Mutating an antibody Fv against Thermotoga maritima Cas2

The target is the CRISPR-associated endoribonuclease Cas2: MYVIMVYDVNEKRVAKILKIARKYLKWVQNSVLEGELSPGKYEKLKLEVSRLIDEKEDSVRFYVMDSQKVFNLETLGVEKGEDGFIF

The starting antibody Fv is: VH: EVQLVESGPSLVKPSQTLSLTCSVTGDSSKFDYWNWIRKFPGNKLEFMGYIYDKRYTIYKPSLKSRISITRDTSKNQYFLQLNSVTAEDTATYYCARKQLSDDDDDEMSWYWGQGTSVTVSS VL: DIQMTQTTSSLSASLGDGITISCRASQDVFSFLNWYQQKPDGTVKLLIYYAKNLQSGVPSRFSGSGSGTDYSLTISNLEQEDIATYFCQQSLFNVLTFGGGTKLEIK

Co-folded model of the target and the binder:
Amino acid sequence: MYVIMVYDVNEKRVAKILKIARKYLKWVQNSVLEGELSPGKYEKLKLEVSRLIDEKEDSVRFYVMDSQKVFNLETLGVEKGEDGFIF
Amino acid sequence: EVQLVESGPSLVKPSQTLSLTCSVTGDSSKFDYWNWIRKFPGNKLEFMGYIYDKRYTIYKPSLKSRISITRDTSKNQYFLQLNSVTAEDTATYYCARKQLSDDDDDEMSWYWGQGTSVTVSS
Amino acid sequence: DIQMTQTTSSLSASLGDGITISCRASQDVFSFLNWYQQKPDGTVKLLIYYAKNLQSGVPSRFSGSGSGTDYSLTISNLEQEDIATYFCQQSLFNVLTFGGGTKLEIK
Repeated sequence: MYVIMVYDVNEKRVAKILKIARKYLKWVQNSVLEGELSPGKYEKLKLEVSRLIDEKEDSVRFYVMDSQKVFNLETLGVEKGEDGFIF
Repeated sequence: EVQLVESGPSLVKPSQTLSLTCSVTGDSSKFDYWNWIRKFPGNKLEFMGYIYDKRYTIYKPSLKSRISITRDTSKNQYFLQLNSVTAEDTATYYCARKQLSDDDDDEMSWYWGQGTSVTVSS
Repeated sequence: DIQMTQTTSSLSASLGDGITISCRASQDVFSFLNWYQQKPDGTVKLLIYYAKNLQSGVPSRFSGSGSGTDYSLTISNLEQEDIATYFCQQSLFNVLTFGGGTKLEIK
């Protein structure tokens, strides 16, 4: 299955949530990661994220779908993320 | 080797608090969920909630105002408290452990207690 | 809440037969679907996790299939020990929900 993770967390937790999420997903731009996940890896990701966030002020969204073919991606401006800056 | 045993009263009066204990054997892992599930007289199962990491809880929304799940790792036990019970809370209560594998395999296990019958009656 | 429906509440079958138990979710659960066996004495165990994976120690005559909203548990070559009630359960969301159960009897 394909997962897009989007987060809005307190600045003091931003580096940690990114480090956790990059174990499972590709960083594509600020506060956005995506990729293929097995059911077990998705459950582990959710648990590790839950351990870190403050549910009173932080927000994390997971968009779950069968494949990335469910949507078309169009990008404007510079391409960011792990793969967007390789020369 | 993992065993769970429920204990507590079999009869509770309406408006009181139901308190149950789950005693656990076996080691913890990184990805453990400590659940309470109940079965009503009509054989319908209801997930009540779980705790992980000693303090993070998820509750069924309809129970959230009156449920509490806590864990004592020093005694290898976890607990259910259900406040303001009514006859509709009469059920068999199970504790159950969900465990995800520590490695990258998609393995998981569920271990269930035997269940304890609780009647809410005057 | 995701509603899980097992339309067949009971089945009767003979030793050596095969049966299929159906489970429908009110929305896509992306194969986050488990099957449990509850024996007459009340003991419960996991049979199938993530729709199709056989739990360790469960006989290979048990299998799971399906995707999206429609899932099935198949039991081949029925044995006396298979007398039980079978439940499906979704685990996609943090709040878990169960099907109503299907009771299997051997005639």

The site centers on a target helix running from P39 to R51, flanked by S38 in a loop and by M1, V64 and M65 in strands, with D66 just beyond. Antibody residues are labelled heavy or light, unlabelled residues belong to the target, and numbering is sequential along each chain. All structures and binding changes here are computed, not measured. Each variant is compared with the baseline, the best design up to that point.

1. Heavy M108K puts a charge in CDR-H3, where methionine has no steady contact with the target. The variant is predicted to be a much weaker binder than the baseline, and no reliable pose emerges. Contacts do not explain this, though the methionine may support the loop from within.

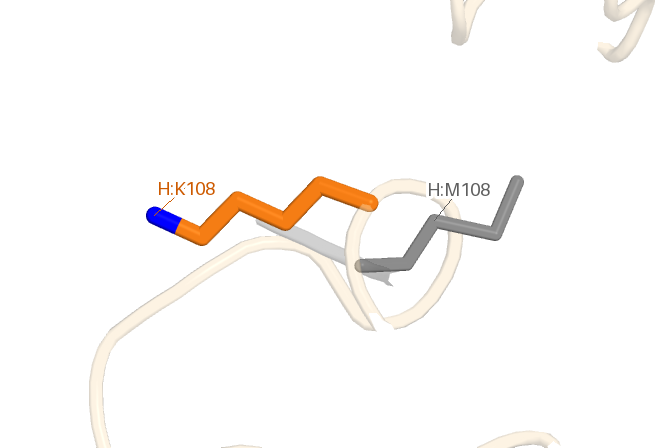
Heavy M108K is overlaid on the earlier pose, with the old side chain gray and the new one orange; target residues, blue in these close-ups, are too distant to appear. In every panel, a dashed line is a polar contact in that particular model; the discussion ignores those that don't recur across predictions.

2. Light Y50F removes the hydroxyl from a CDR-L2 tyrosine that rests against P39, G40 and E43 and hydrogen-bonds to E43. Grafting it onto the baseline loosens the predicted grip. Phenylalanine keeps only P39, and light F30 loses touch with D66. The hydroxyl probably anchors the ring to the glutamate.

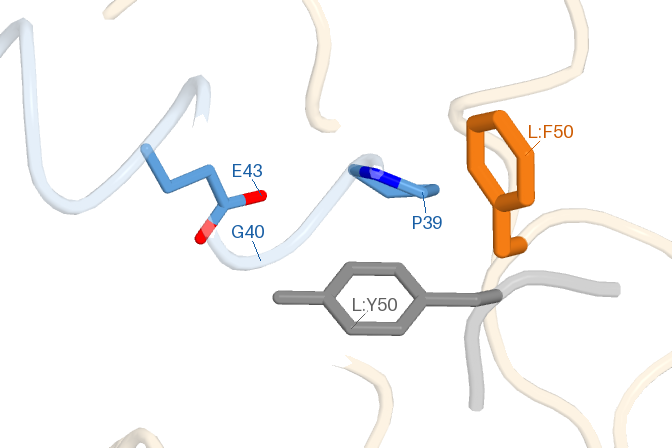
Light Y50F is shown with target P39, G40 and E43.

3. Heavy L100W enlarges a CDR-H3 leucine that lies against E43 and K44. It leaves the modelled hold on the target far looser, with no dependable placement of the antibody. The indole may be too bulky for this spot on the helix.

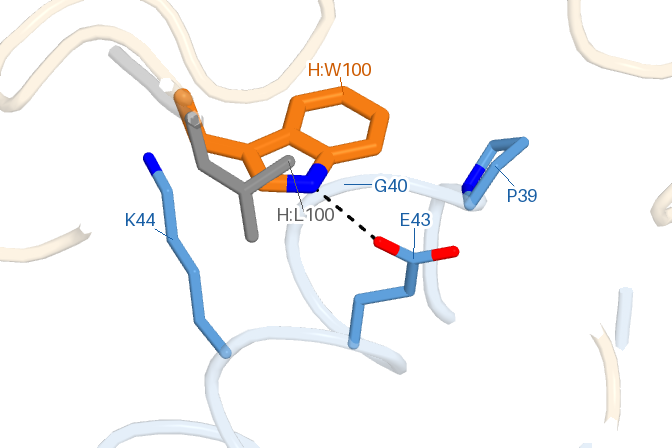
Heavy L100W is shown with target P39, G40, E43 and K44.

4. Light F30R replaces a CDR-L1 ring that covers V64, M65 and D66. The variant is predicted to bind about as well as the baseline. Arginine keeps V64 and forms a salt bridge with D66, while heavy Y52 loses a hydrogen bond to S50 and heavy Y56 shifts from R51 to S50. The gains and losses seem to cancel, and the mutation is set aside.

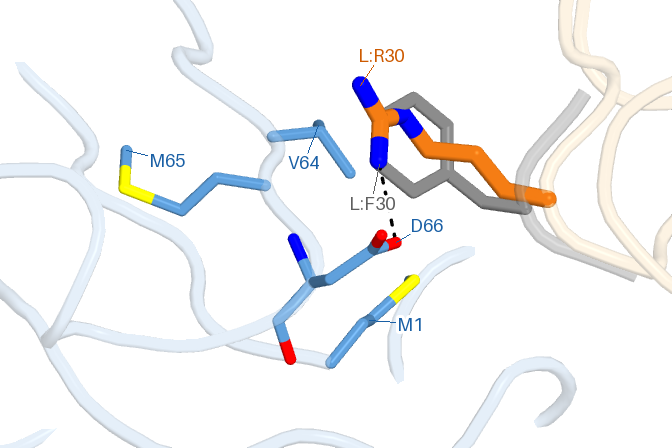
Light F30R is shown with target M1, V64, M65 and D66.

5. Light L92F changes a CDR-L3 leucine whose contact is a backbone hydrogen bond to K46. Adding it improves the predicted grip, and the variant becomes the baseline. The bond to K46 is not seen in this model, but the ring settles against Y42 and V64. It likely covers a hydrophobic patch that leucine leaves unused.

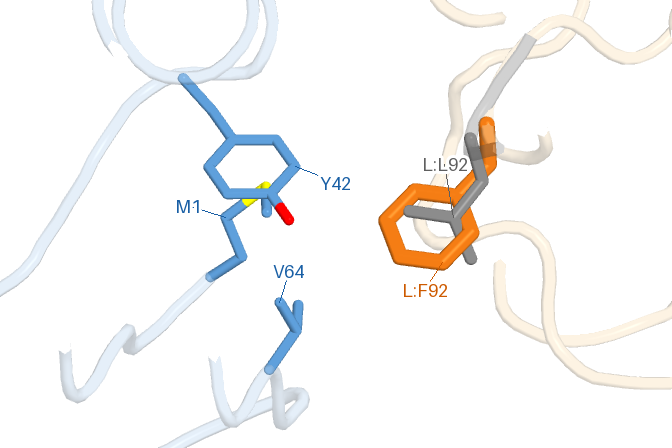
Light L92F is shown with target M1, Y42 and V64.

6. Light F32Y adds a hydroxyl to a CDR-L1 ring surrounded by M1, P39, Y42 and E43. The computed hold is looser than the baseline's. Tyrosine gains a hydrogen bond to the P39 backbone, but both it and light F92 lose contact with Y42. The new bond may not repay the cost of fitting a polar group into mostly nonpolar surroundings.

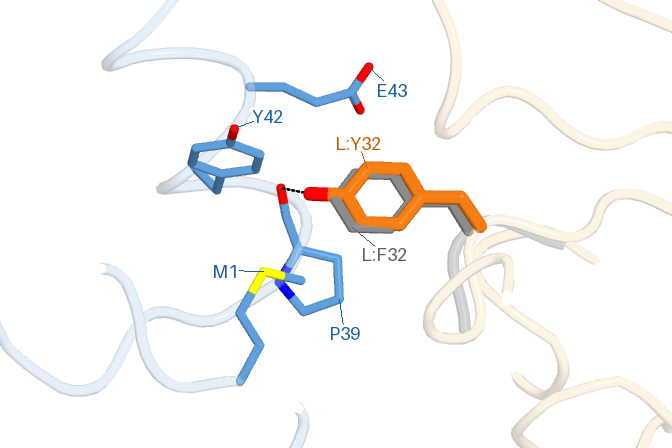
Light F32Y is shown with target M1, P39, Y42 and E43.

7. Heavy D104Q neutralizes a CDR-H3 aspartate that only grazes K44. The variant is an equally effective binder in the prediction, so the baseline stays. Glutamine also just brushes K44, which suggests that this charge contributes little.

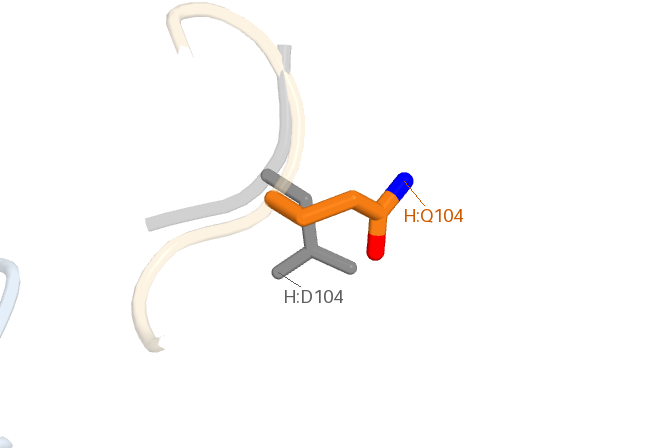
Heavy D104Q is shown with no target residue near enough to draw.

8. Heavy D104T puts a short, branched side chain at the same position on the fringe of K44. The predicted grip is essentially unchanged. Threonine stays peripheral, and although neighboring heavy D105 gains a salt bridge with K41, the baseline stands. Solvent exposure probably makes this position tolerant.

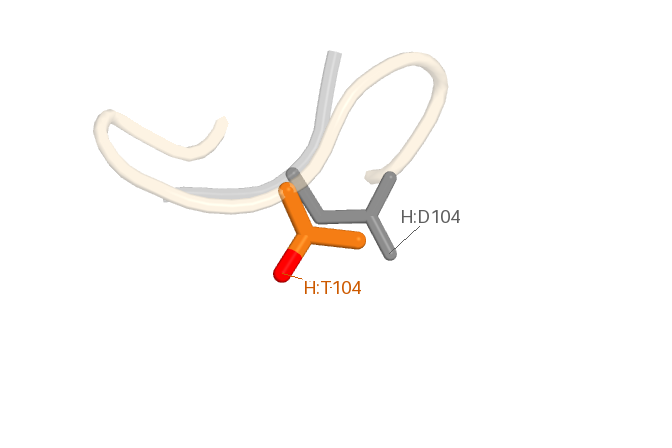
Heavy D104T is shown with no target residue within drawing range.

9. Heavy D53N removes the charge from a CDR-H2 aspartate that leans on R51 and forms a salt bridge with it. The modelled hold remains about as it was, and the mutation is not kept. Asparagine stays against R51 and hydrogen-bonds to both it and S50, while heavy K30 also comes to rest on R51. Neutral polar contacts appear able to replace the ion pair.

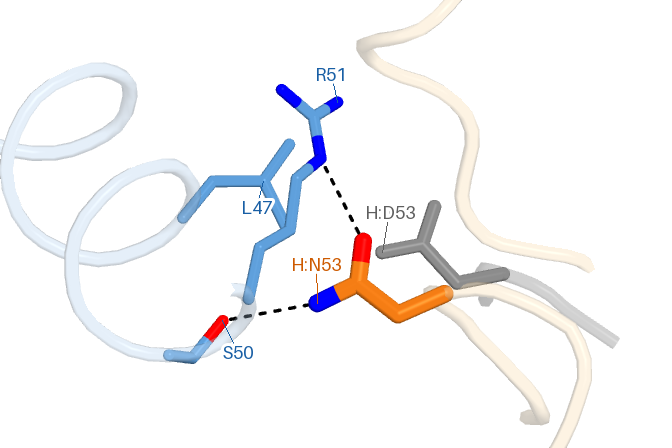
Heavy D53N is shown with target L47, S50 and R51.

10. Heavy L100W is now made on the baseline carrying light L92F, again replacing the leucine beside E43 and K44. The variant is predicted to be a far weaker binder. This time there is a pose to inspect: tryptophan covers P39, G40 and E43 and hydrogen-bonds to E43, while light Y50 loses G40 and all contact with E43. The indole seems to crowd the tyrosine out, so its new contacts come at a neighbor's expense.

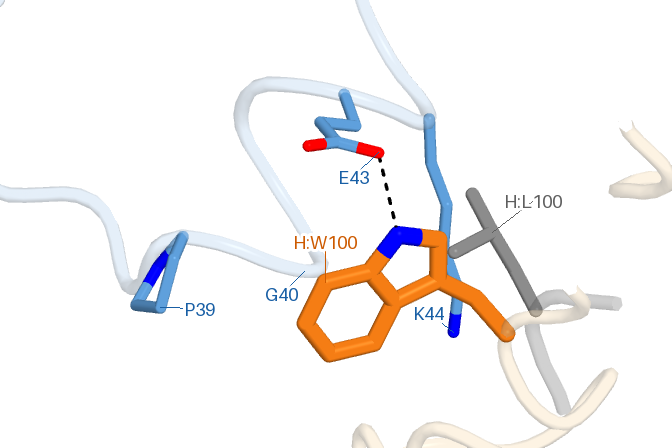
Heavy L100W is shown in this background with target P39, G40, E43 and K44.

11. Light F32D substitutes a small acid for the ring among M1, P39, Y42 and E43. Grafting it onto the baseline greatly loosens the predicted grip, and the complex cannot be modelled with confidence. A carboxylate here would probably be partly buried and repelled by E43.

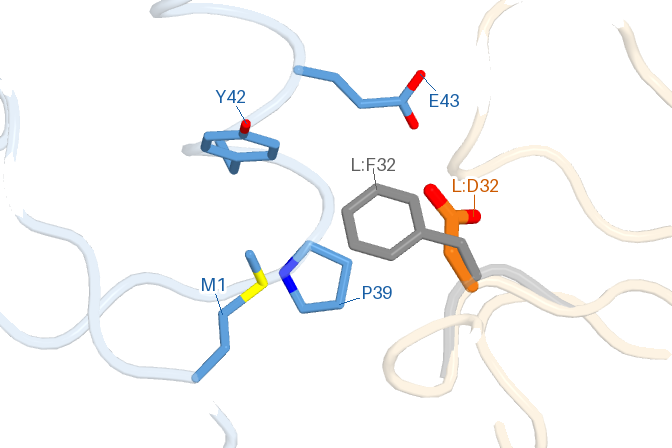
Light F32D is overlaid on the earlier pose with target M1, P39, Y42 and E43.

12. Heavy L100F puts an aromatic ring smaller than tryptophan's in place of the leucine against E43 and K44. It leaves the predicted hold looser. Phenylalanine keeps both partners, and heavy F31 and heavy Y56 gain E48 and S50 respectively. However, heavy K30 loses its backbone hydrogen bond to R51, and heavy D53 no longer leans on that arginine. Together with tryptophan, this suggests that bulk here disturbs the surrounding fit, and more so as the ring grows.

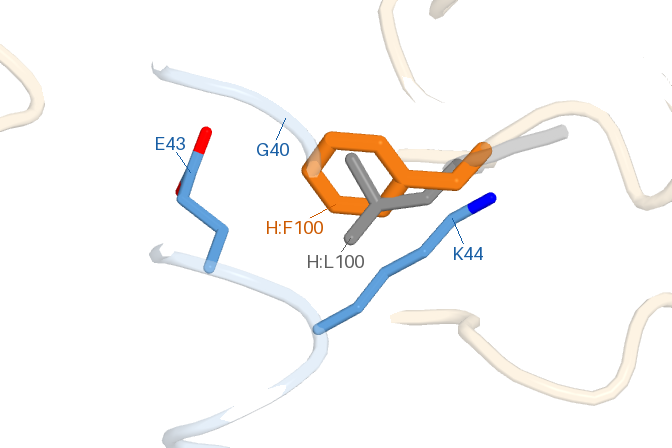
Heavy L100F is shown with target G40, E43 and K44.

13. Light F32L trades the ring touching M1, P39, Y42 and E43 for a smaller aliphatic side chain. The variant is a stronger predicted binder and becomes the baseline. Leucine touches only P39 and E43. Across the interface, heavy F31 reaches E48, and heavy K30 forms a salt bridge with E48 while also nearing the like-charged K23. Unlike tyrosine or aspartate, leucine keeps the position nonpolar, and its smaller size may let the whole antibody seat better.

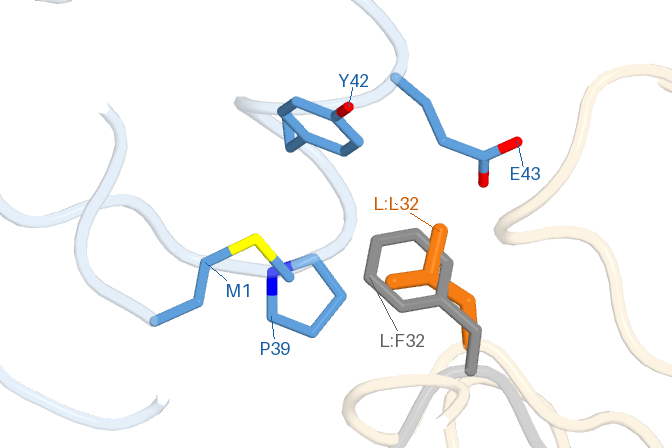
Light F32L is shown with target M1, P39, Y42 and E43.

14. Light L96R introduces a positive charge at a CDR-L3 position with no lasting target contact. It leaves the computed grip about the same and is not carried forward. Arginine forms a salt bridge with E43, while heavy Y56 exchanges R51 for S50. E43 already has partners in heavy K98 and light Y50 in the starting design, so another may add little.

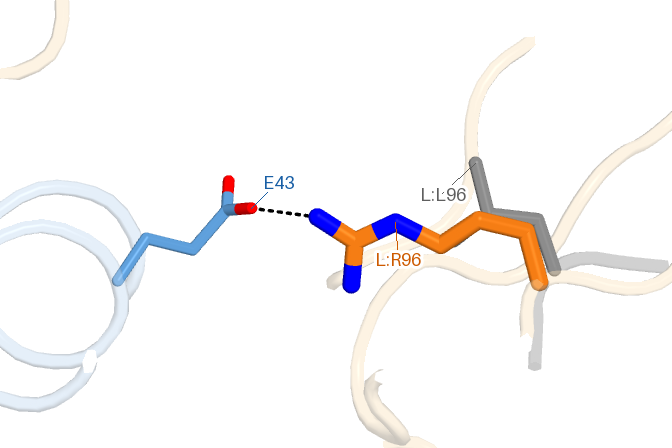
Light L96R is shown with target E43.

15. Heavy Y52I replaces a CDR-H2 tyrosine lying against L47 and S50. The predicted hold tightens, making this the new baseline. Isoleucine touches only L47. Heavy Y56 moves onto S50 and gives up R51, including a hydrogen bond to its backbone, and heavy K30 loses the salt bridge with E48. These contacts do not readily explain the gain, though a compact hydrophobic side chain may fit L47 more closely.

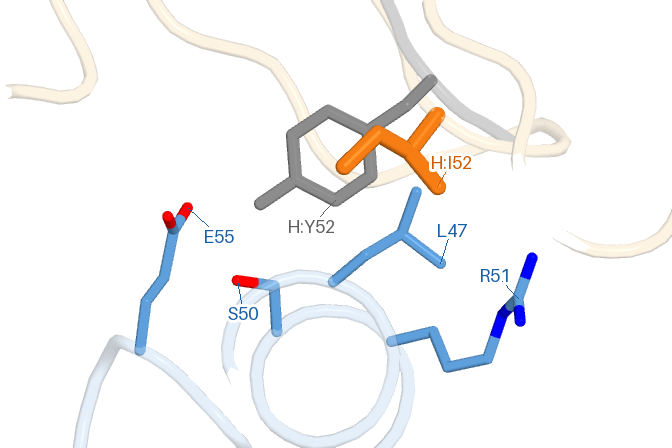
Heavy Y52I is shown with target L47, S50, R51 and E55.

16. Heavy K54N removes a charge from a CDR-H2 position that does not consistently reach the target. The variant is expected to bind about as well as the baseline, which is retained. Asparagine finds no steady partner either, presumably because the position lies outside the interface.

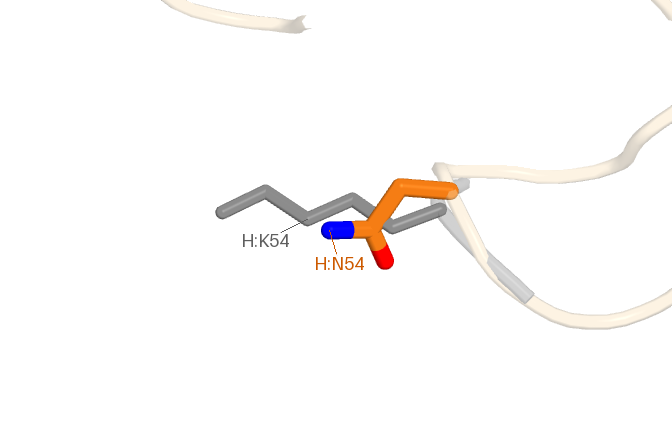
Heavy K54N is shown with no target residue close enough to appear.

17. Heavy Y56K swaps a CDR-H2 ring resting on S50 for a flexible, positive side chain. The predicted grip is effectively unchanged, and the tyrosine stays. Lysine lies along S50 and R51 and hydrogen-bonds to the backbone of target I53, while heavy D53 regains close contact with R51. This edge of the site seems to accept either side chain.

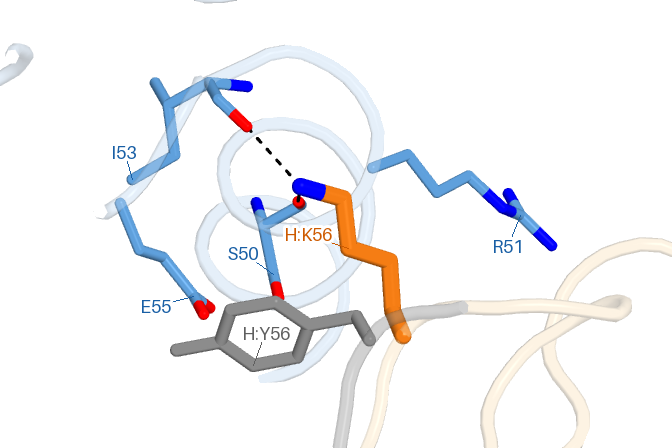
Heavy Y56K is shown with target S50, R51, I53 and E55.

The best design overall combines light L92F, light F32L and heavy Y52I. It has a confidently modelled interface and is predicted to bind far better than the starting antibody.

Its sequence is: VH: EVQLVESGPSLVKPSQTLSLTCSVTGDSSKFDYWNWIRKFPGNKLEFMGYIIDKRYTIYKPSLKSRISITRDTSKNQYFLQLNSVTAEDTATYYCARKQLSDDDDDEMSWYWGQGTSVTVSS VL: DIQMTQTTSSLSASLGDGITISCRASQDVFSLLNWYQQKPDGTVKLLIYYAKNLQSGVPSRFSGSGSGTDYSLTISNLEQEDIATYFCQQSFFNVLTFGGGTKLEIK

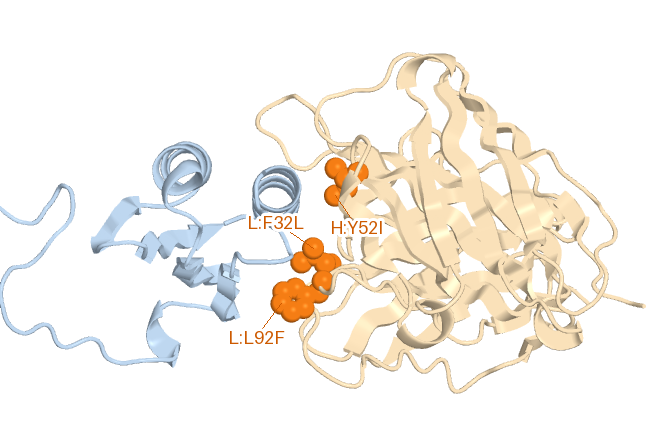
The final complex shows the target in pale blue, the antibody in pale orange and the mutated side chains as orange spheres.

Against this target, the predictions favor nonpolar side chains sized to their spots. These are an aromatic ring at light 92 over Y42 and V64, leucine at light 32 beside P39 and E43, leucine at heavy 100 against E43 and K44, and isoleucine at heavy 52 on L47. They also favor tyrosine at light 50, with its hydroxyl bonded to E43. Around these positions, the final model has heavy F31 and heavy Y33 on L47, heavy K98 paired with E43, and the acidic stretch of CDR-H3 engaging S38, G40, K41 and K44, although these contacts are largely untested by mutation.

Light 30, light 96 and heavy 53, 54, 56 and 104 tolerate the substitutions tried, and adding a salt bridge or hydrogen bond there brings no clear predicted gain. The predictions argue against large rings at heavy 100, polar or acidic groups at light 32, removal of the light Y50 hydroxyl, and lysine at heavy 108, even though that position makes no steady contact with the target.